Designing a minibinder against a Negativicutes phosphoesterase

How can a small helical protein hold on to a surface where oily side chains lie among hydroxyls and carboxylates? This site on a phosphoesterase from Negativicutes mixes them across loops and helices, and any polar group that a binder covers needs compensation for the water it loses.

The target sequence is: MKIGIISDTHGCHERWSLAYDKYFKDADMIIHAGDVLYHGPRNPMLSDYNPAKLAEKINACPMPVVICRGNCDSEVDTLVLDMPIQAPYTYVVAEGLKIVTTHGHYVETDEDKDKMAKALKADLFISGHVHINVLEKRGNTVFLNPGSPSLSKREDKKSTVAILEDKKISIIDIDTDEIIMSLTL

The starting binder is: GYIERLERLKELIVRLFEKEGTVKNARKALLRRLGNHPRYGEKVRIVLRKMRPYDDVPDFEAVAAELMYSLVLVLPEEDTEEIAEEIKKLV

Predicted starting complex, target first:
Amino acid sequence: MKIGIISDTHGCHERWSLAYDKYFKDADMIIHAGDVLYHGPRNPMLSDYNPAKLAEKINACPMPVVICRGNCDSEVDTLVLDMPIQAPYTYVVAEGLKIVTTHGHYVETDEDKDKMAKALKADLFISGHVHINVLEKRGNTVFLNPGSPSLSKREDKKSTVAILEDKKISIIDIDTDEIIMSLTL
Amino acid sequence: GYIERLERLKELIVRLFEKEGTVKNARKALLRRLGNHPRYGEKVRIVLRKMRPYDDVPDFEAVAAELMYSLVLVLPEEDTEEIAEEIKKLV
Repeated sequence: MKIGIISDTHGCHERWSLAYDKYFKDADMIIHAGDVLYHGPRNPMLSDYNPAKLAEKINACPMPVVICRGNCDSEVDTLVLDMPIQAPYTYVVAEGLKIVTTHGHYVETDEDKDKMAKALKADLFISGHVHINVLEKRGNTVFLNPGSPSLSKREDKKSTVAILEDKKISIIDIDTDEIIMSLTL
Repeated sequence: GYIERLERLKELIVRLFEKEGTVKNARKALLRRLGNHPRYGEKVRIVLRKMRPYDDVPDFEAVAAELMYSLVLVLPEEDTEEIAEEIKKLV
């Protein structure tokens, strides 16, 4: 089973297509950790920004796309997205793994994330919001932030997504195909 | 191109907020001017209803960005260009 994991696309429909065509086209499911369409009032509108086109591309996916609400996701988005945006978290069980996604704007500290992951029995805890990669095990839970393919806040500005396949998580630079972090569950 | 048109629409909305003094007054002006248009009036009314929580927010740039986003998300470019011209007449 292969799961695509992406966050903080902020309406950049060509960055979505690049990630999709390279890594997600054969996935059984895609998890989006939030901030899907809206650029955000303090973020630039990049040349790639077209939120209506991104919505069309997401709706055209043949596999399930599970979307967790981020701080920039709004009620207007539900007029154009075919699937719901779920809050305050999503919960997916796949191949015996308990996968929790919450954007991170409700639960910002590692301590609060640890408490939530423990309460929900998460094997994998996915968040976004900060546009920086996280991949580490704490206690019984792997914590993952796939970063952003669009508005990376990494010092090196690498555009990234993640893949979960055969219990291995890989964070991938979508421009170079380099696996920059990996962890086996 | 497309981004310049979005920036222009946002800038016009900021100018309307400044002219009207509050988001609330600008929202009412937009509703009066645009809300009964036979092609896009219904969607404009939906968007403007969503903007009501921002009525007293002083950050015009942030609220204008949200309004611009909401309009371009639910309306075709032809309608948002026409709306930009109508706002230009109000400012």

Every structure and outcome here is computed, and none has been tested at the bench. Each mutant is compared with the parent sequence, the best design up to that point.

What happens with Glu7Met, in the binder's helix 1?

Prediction: The mutant ranks about the same and is not kept. Glu7 rests against the target's Met45, whereas methionine only grazes it, so the oilier side chain adds no packing.

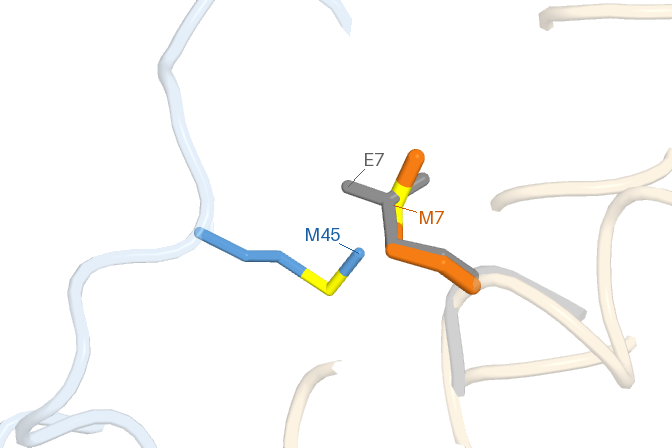
Glu7Met beside target Met45, with the old side chain gray, the new one orange and the target blue. Here and below, any dashes link polar atoms that lie close in one sampled model; some don't hold up in repeat predictions, and the text doesn't count them.

What about Leu6Phe in helix 1 together with Leu73Val in helix 4?

Prediction: Computed binding goes down sharply. Phenylalanine keeps leucine's contacts with target Met45 and Tyr49. Leu73 spans target Pro51, Ala52, Val76 and Val80, while the shorter valine reaches only Pro51. That loss looks costly, but either mutation could be responsible.

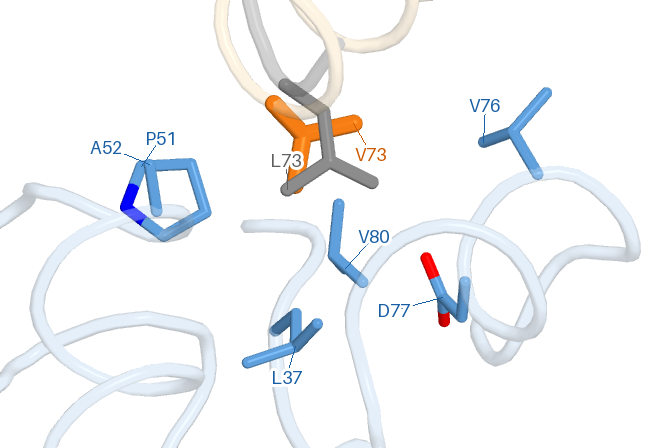
Leu73Val among target Pro51, Ala52, Val76 and Val80.

What does Leu6Phe do alone?

Prediction: It ranks far worse. Here the ring keeps target Met45 but loses Tyr49, and the binder's Ile3 and Met68 lose their hold on Tyr49 and Met45, respectively. Its bulk probably disturbs the neighboring packing.

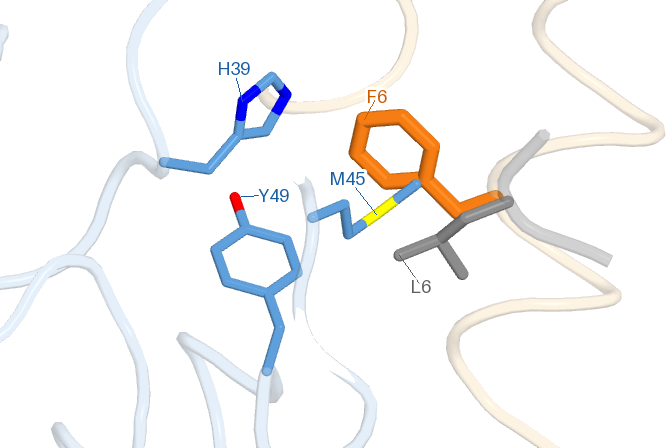
Leu6Phe with target His39, Met45 and Tyr49.

How do Ala62Gly and Leu73Phe, both in helix 4, fare together?

Prediction: They are predicted to destabilize the complex severely. In the parent sequence Ala62 skims target Tyr38 and Pro41, and Leu73 covers a nonpolar patch; the mutant cannot be placed reliably. Glycine may loosen the helix, or phenylalanine may crowd the patch.

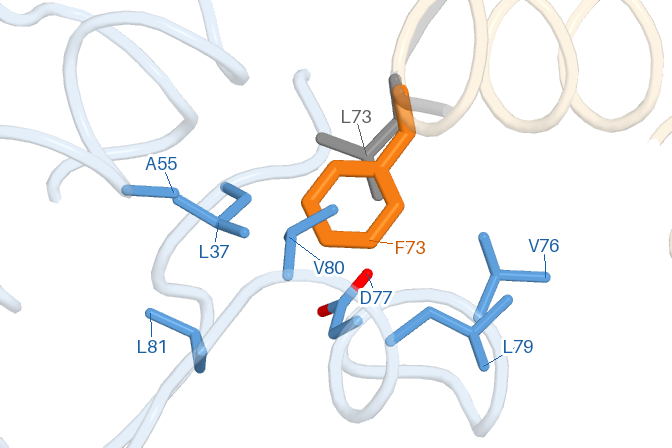
Leu73Phe laid onto the parent sequence's pose, near target Leu37, Val76, Leu79 and Val80.

Suppose the mutation is Leu6Gln?

Prediction: This mutant is expected to be a weaker binder. Glutamine only brushes target Met45 and Tyr49, and the binder's Ile3 and Met68 again lose contacts. A polar amide seems a poor substitute for leucine against a thioether and an aromatic ring.

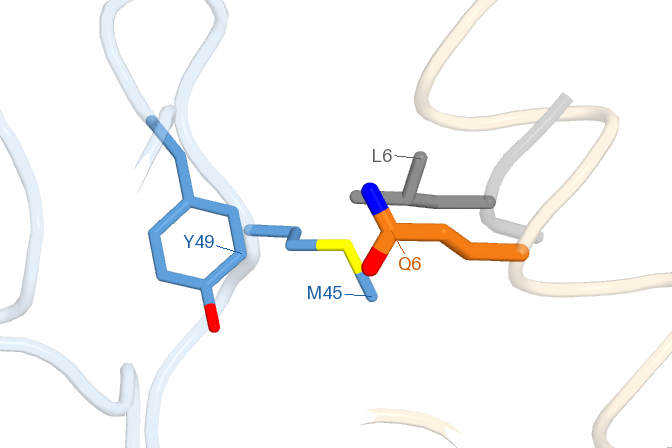
Leu6Gln with target Met45 and Tyr49.

And Leu6Tyr?

Prediction: The design ranks far worse. Like phenylalanine alone, tyrosine holds target Met45, loses Tyr49 and unsettles the same binder neighbors. The binder's Tyr2 gains target Tyr49 and Pro51, apparently without making up the loss.

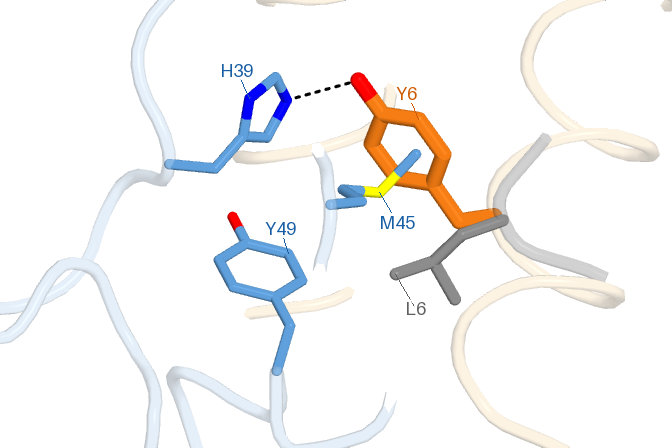
Leu6Tyr with target His39, Met45 and Tyr49.

What follows from Ile3Phe, one turn earlier in helix 1?

Prediction: Computed binding drops steeply. Isoleucine lies against target Met45 and Tyr49, and phenylalanine keeps both while adding Leu46 and Ser47. The contacts do not explain this result: touching more need not mean fitting better.

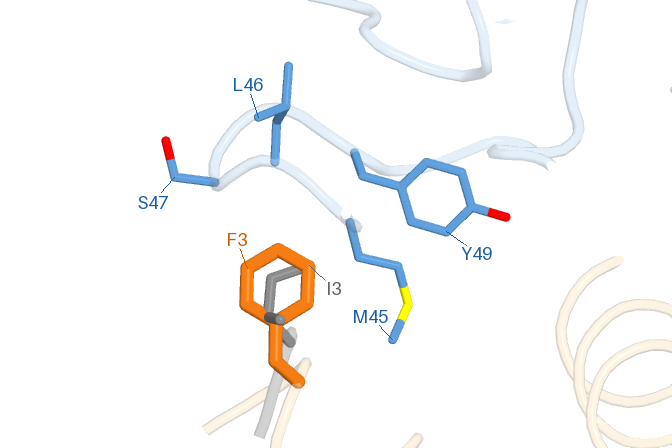
Ile3Phe with target Met45, Leu46, Ser47 and Tyr49.

How does Lys50Leu, in helix 3, affect the complex?

Prediction: It is predicted to stabilize the complex, and this mutant becomes the parent sequence. Lysine meets target Val76, while leucine meets both Glu75 and Val76. The binder's Tyr69 also gains Val76, and Ile3 gains target Ser47. A nonpolar side chain plausibly covers the valine better than a charged one, even with a glutamate next door.

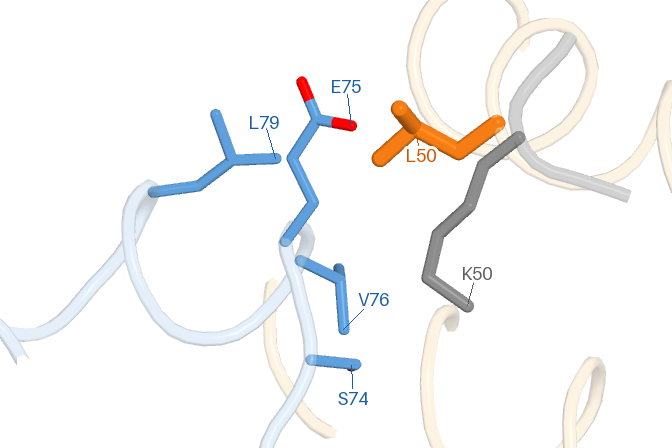
Lys50Leu with target Ser74, Glu75, Val76 and Leu79.

What if Ile3Leu is now combined with Leu50Val?

Prediction: The ranking hardly moves, and the parent sequence stays. Valine retains target Glu75 and Val76, and Leu3 keeps target Met45, Ser47 and Tyr49, missing only Leu46, which Ile3 now reaches. Both swaps preserve branched hydrocarbon, which may be why the pair is tolerated.

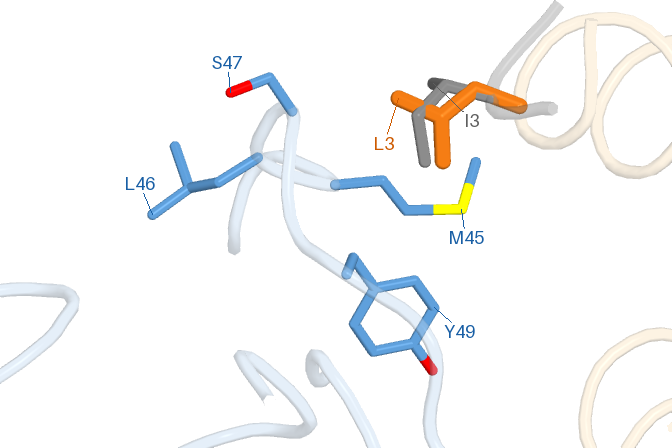
Ile3Leu with target Met45, Leu46, Ser47 and Tyr49.

What does Met68His do in helix 4?

Prediction: A much weaker binder is expected. Histidine still lies against target Met45, while farther along the helix Val72 gains target Pro51 and Val74 loses target Leu79. A rigid, polar ring may shift packing that flexible methionine accommodates.

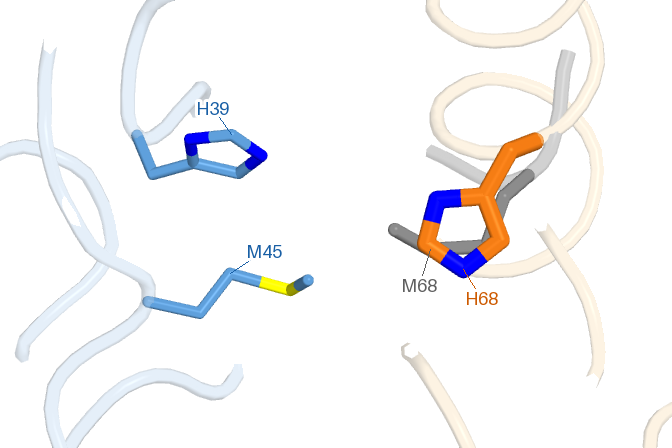
Met68His with target His39 and Met45.

How does Glu7Met behave with Leu50 in place?

Prediction: Computed binding is essentially unchanged, and the mutation is left behind. Glutamate touches target Met45, while methionine finds no lasting partner, suggesting that this contact matters little.

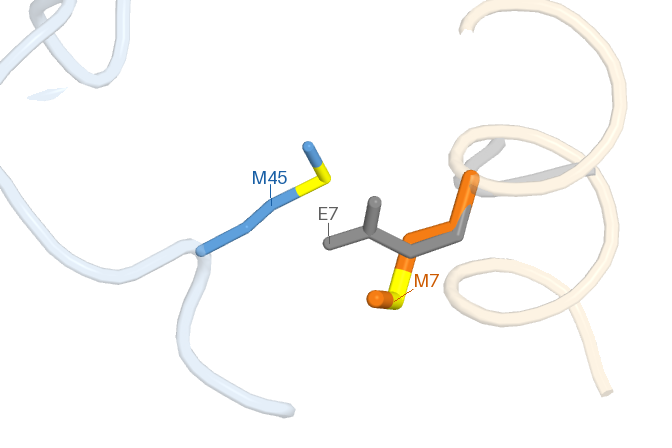
Glu7Met near target Met45.

What comes of pairing Leu6Gln with Ser70Asn in helix 4?

Prediction: The pair ranks far worse. Leu6 had covered target Met45 and Tyr49, and Ser70 target Val76, but the mutant has no dependable bound arrangement. Leu6Gln was already unfavorable alone; the larger asparagine may add crowding, though its effect is not isolated.

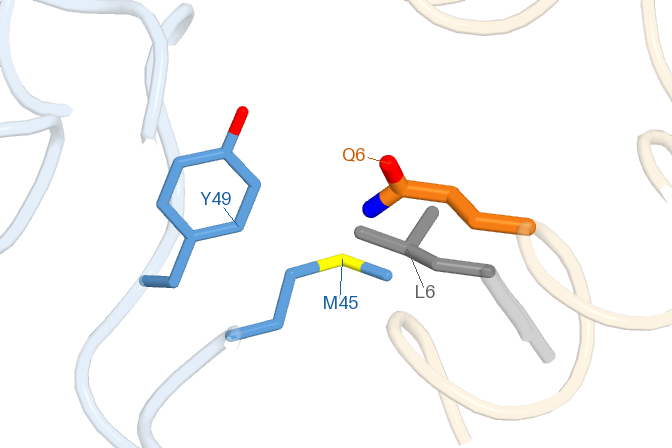
Leu6Gln near target Met45 and Tyr49.

What about Glu7Arg with Ala62Val?

Prediction: Computed binding goes up, and both mutations enter the parent sequence. Arginine makes only glancing contact with target Met45, where glutamate had packed. Ala62 had merely grazed target Tyr38, whereas valine settles against Pro41, a natural partner for its methyl groups. This pair alone cannot assign the credit.

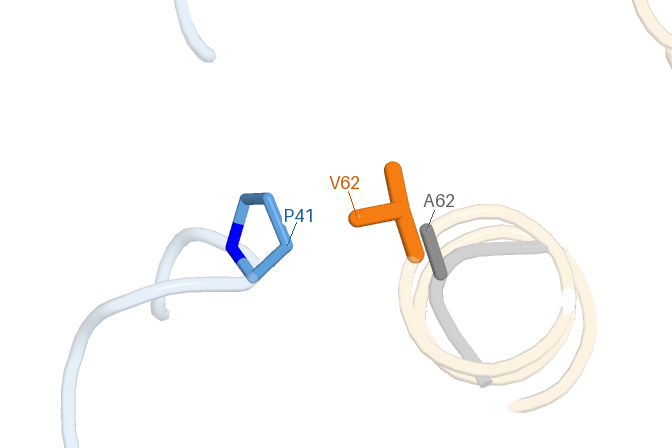
Ala62Val beside target Pro41.

Where does Ile3Met leave the design?

Prediction: It ranks worse. Methionine keeps target Met45 and Tyr49 but gives up Leu46 and Ser47. Branched isoleucine may fit this loop better than a flexible, unbranched chain.

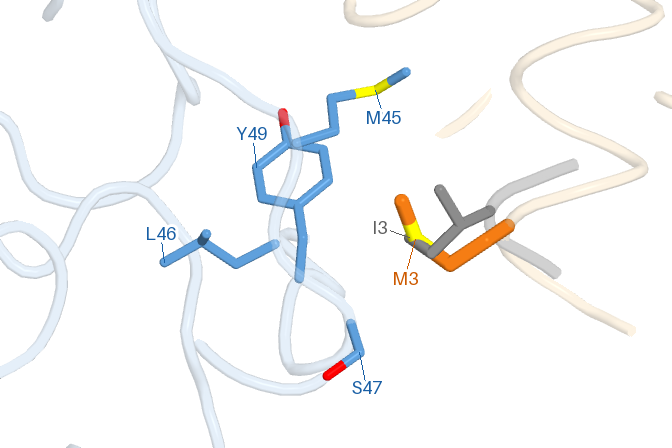
Ile3Met with target Met45, Leu46, Ser47 and Tyr49.

What does Leu6Phe do in the current parent sequence?

Prediction: It is predicted to destabilize the complex greatly. The ring loses target Tyr49, the binder's Ile3 loses target Leu46 and Ser47, and its Met68 loses target Met45. The intervening mutations apparently make no room for an aromatic residue here.

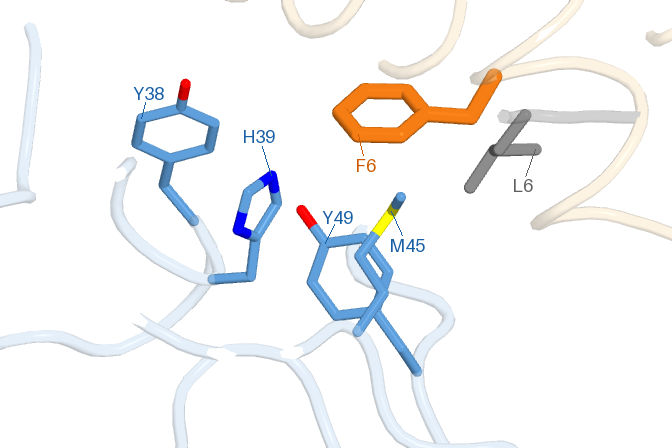
Leu6Phe with target Tyr38, His39, Met45 and Tyr49.

What happens when Glu66Lys reverses a charge in helix 4?

Prediction: The mutant is expected to be a stronger binder and becomes the parent sequence. Lysine preserves glutamate's packing and backbone hydrogen bond with target Tyr38 and adds a hydrogen bond to target Ser74, although the binder's Ile3 loses Leu46. The new bond probably helps, and a positive charge may also suit a site bearing Glu75 and Asp77.

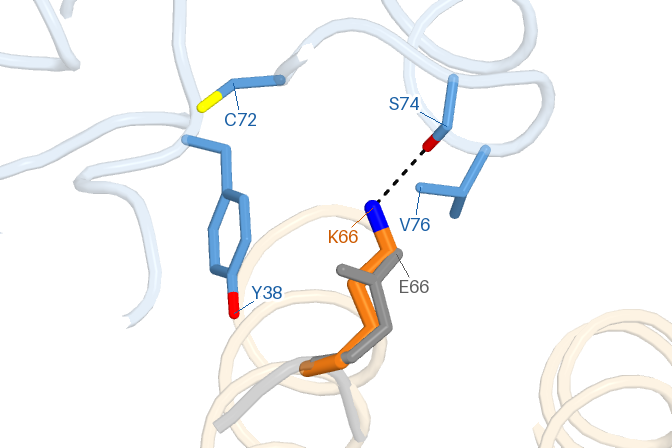
Glu66Lys with target Tyr38, Cys72, Ser74 and Val76.

What if Arg7Glu restores the original residue?

Prediction: It ranks about level, so Arg7 stays. Glutamate regains the packing against target Met45 that arginine barely makes, with no evident benefit. This suggests that Ala62Val supplied the earlier paired gain.

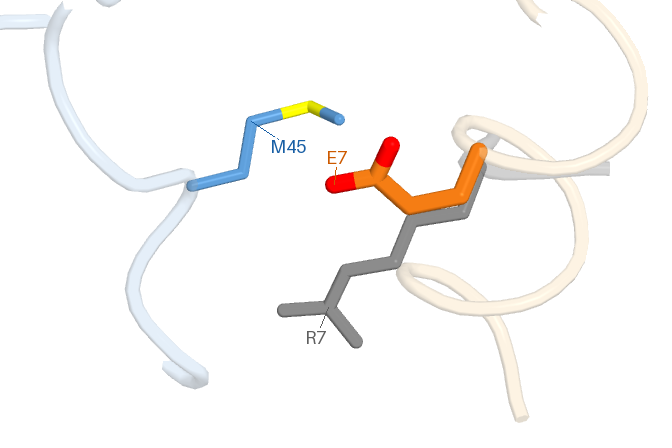
Arg7Glu beside target Met45.

The best design overall carries Glu7Arg, Lys50Leu, Ala62Val and Glu66Lys. It ranks far better than the start, and its interface is predicted with confidence.

Its sequence is: GYIERLRRLKELIVRLFEKEGTVKNARKALLRRLGNHPRYGEKVRIVLRLMRPYDDVPDFEVVAAKLMYSLVLVLPEEDTEEIAEEIKKLV

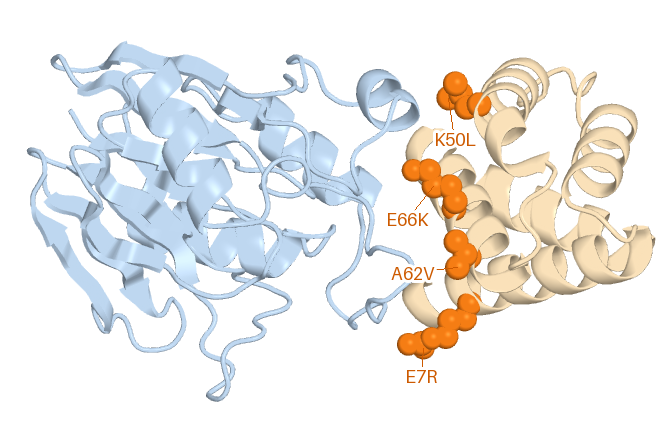
The final complex, with the target pale blue, the binder pale orange and side chains that differ from the start as orange spheres.

What, then, does this target want? At its Met45 and Tyr49 loop, the predictions favor nonpolar side chains without rings: leucine at binder position 6, isoleucine or perhaps leucine at 3, and methionine at 68. Position 7 tolerates either charge, or methionine. In helix 4, Leu73 covers target Pro51, Val76 and Val80, while Tyr69, never varied, lies against target Leu37, Tyr38, Pro51 and Val76 and hydrogen bonds to Asp77.

Around that core, the predictions favor a branched hydrocarbon at binder position 50 against target Val76, valine at 62 against Pro41, and lysine at 66 within reach of Ser74. They disfavor aromatic rings at binder positions 3 and 6, methionine at 3, glutamine at 6 and histidine at 68. Replacing Leu73 or Ser70, or putting glycine at 62, also looks risky, though that evidence comes only from paired mutations.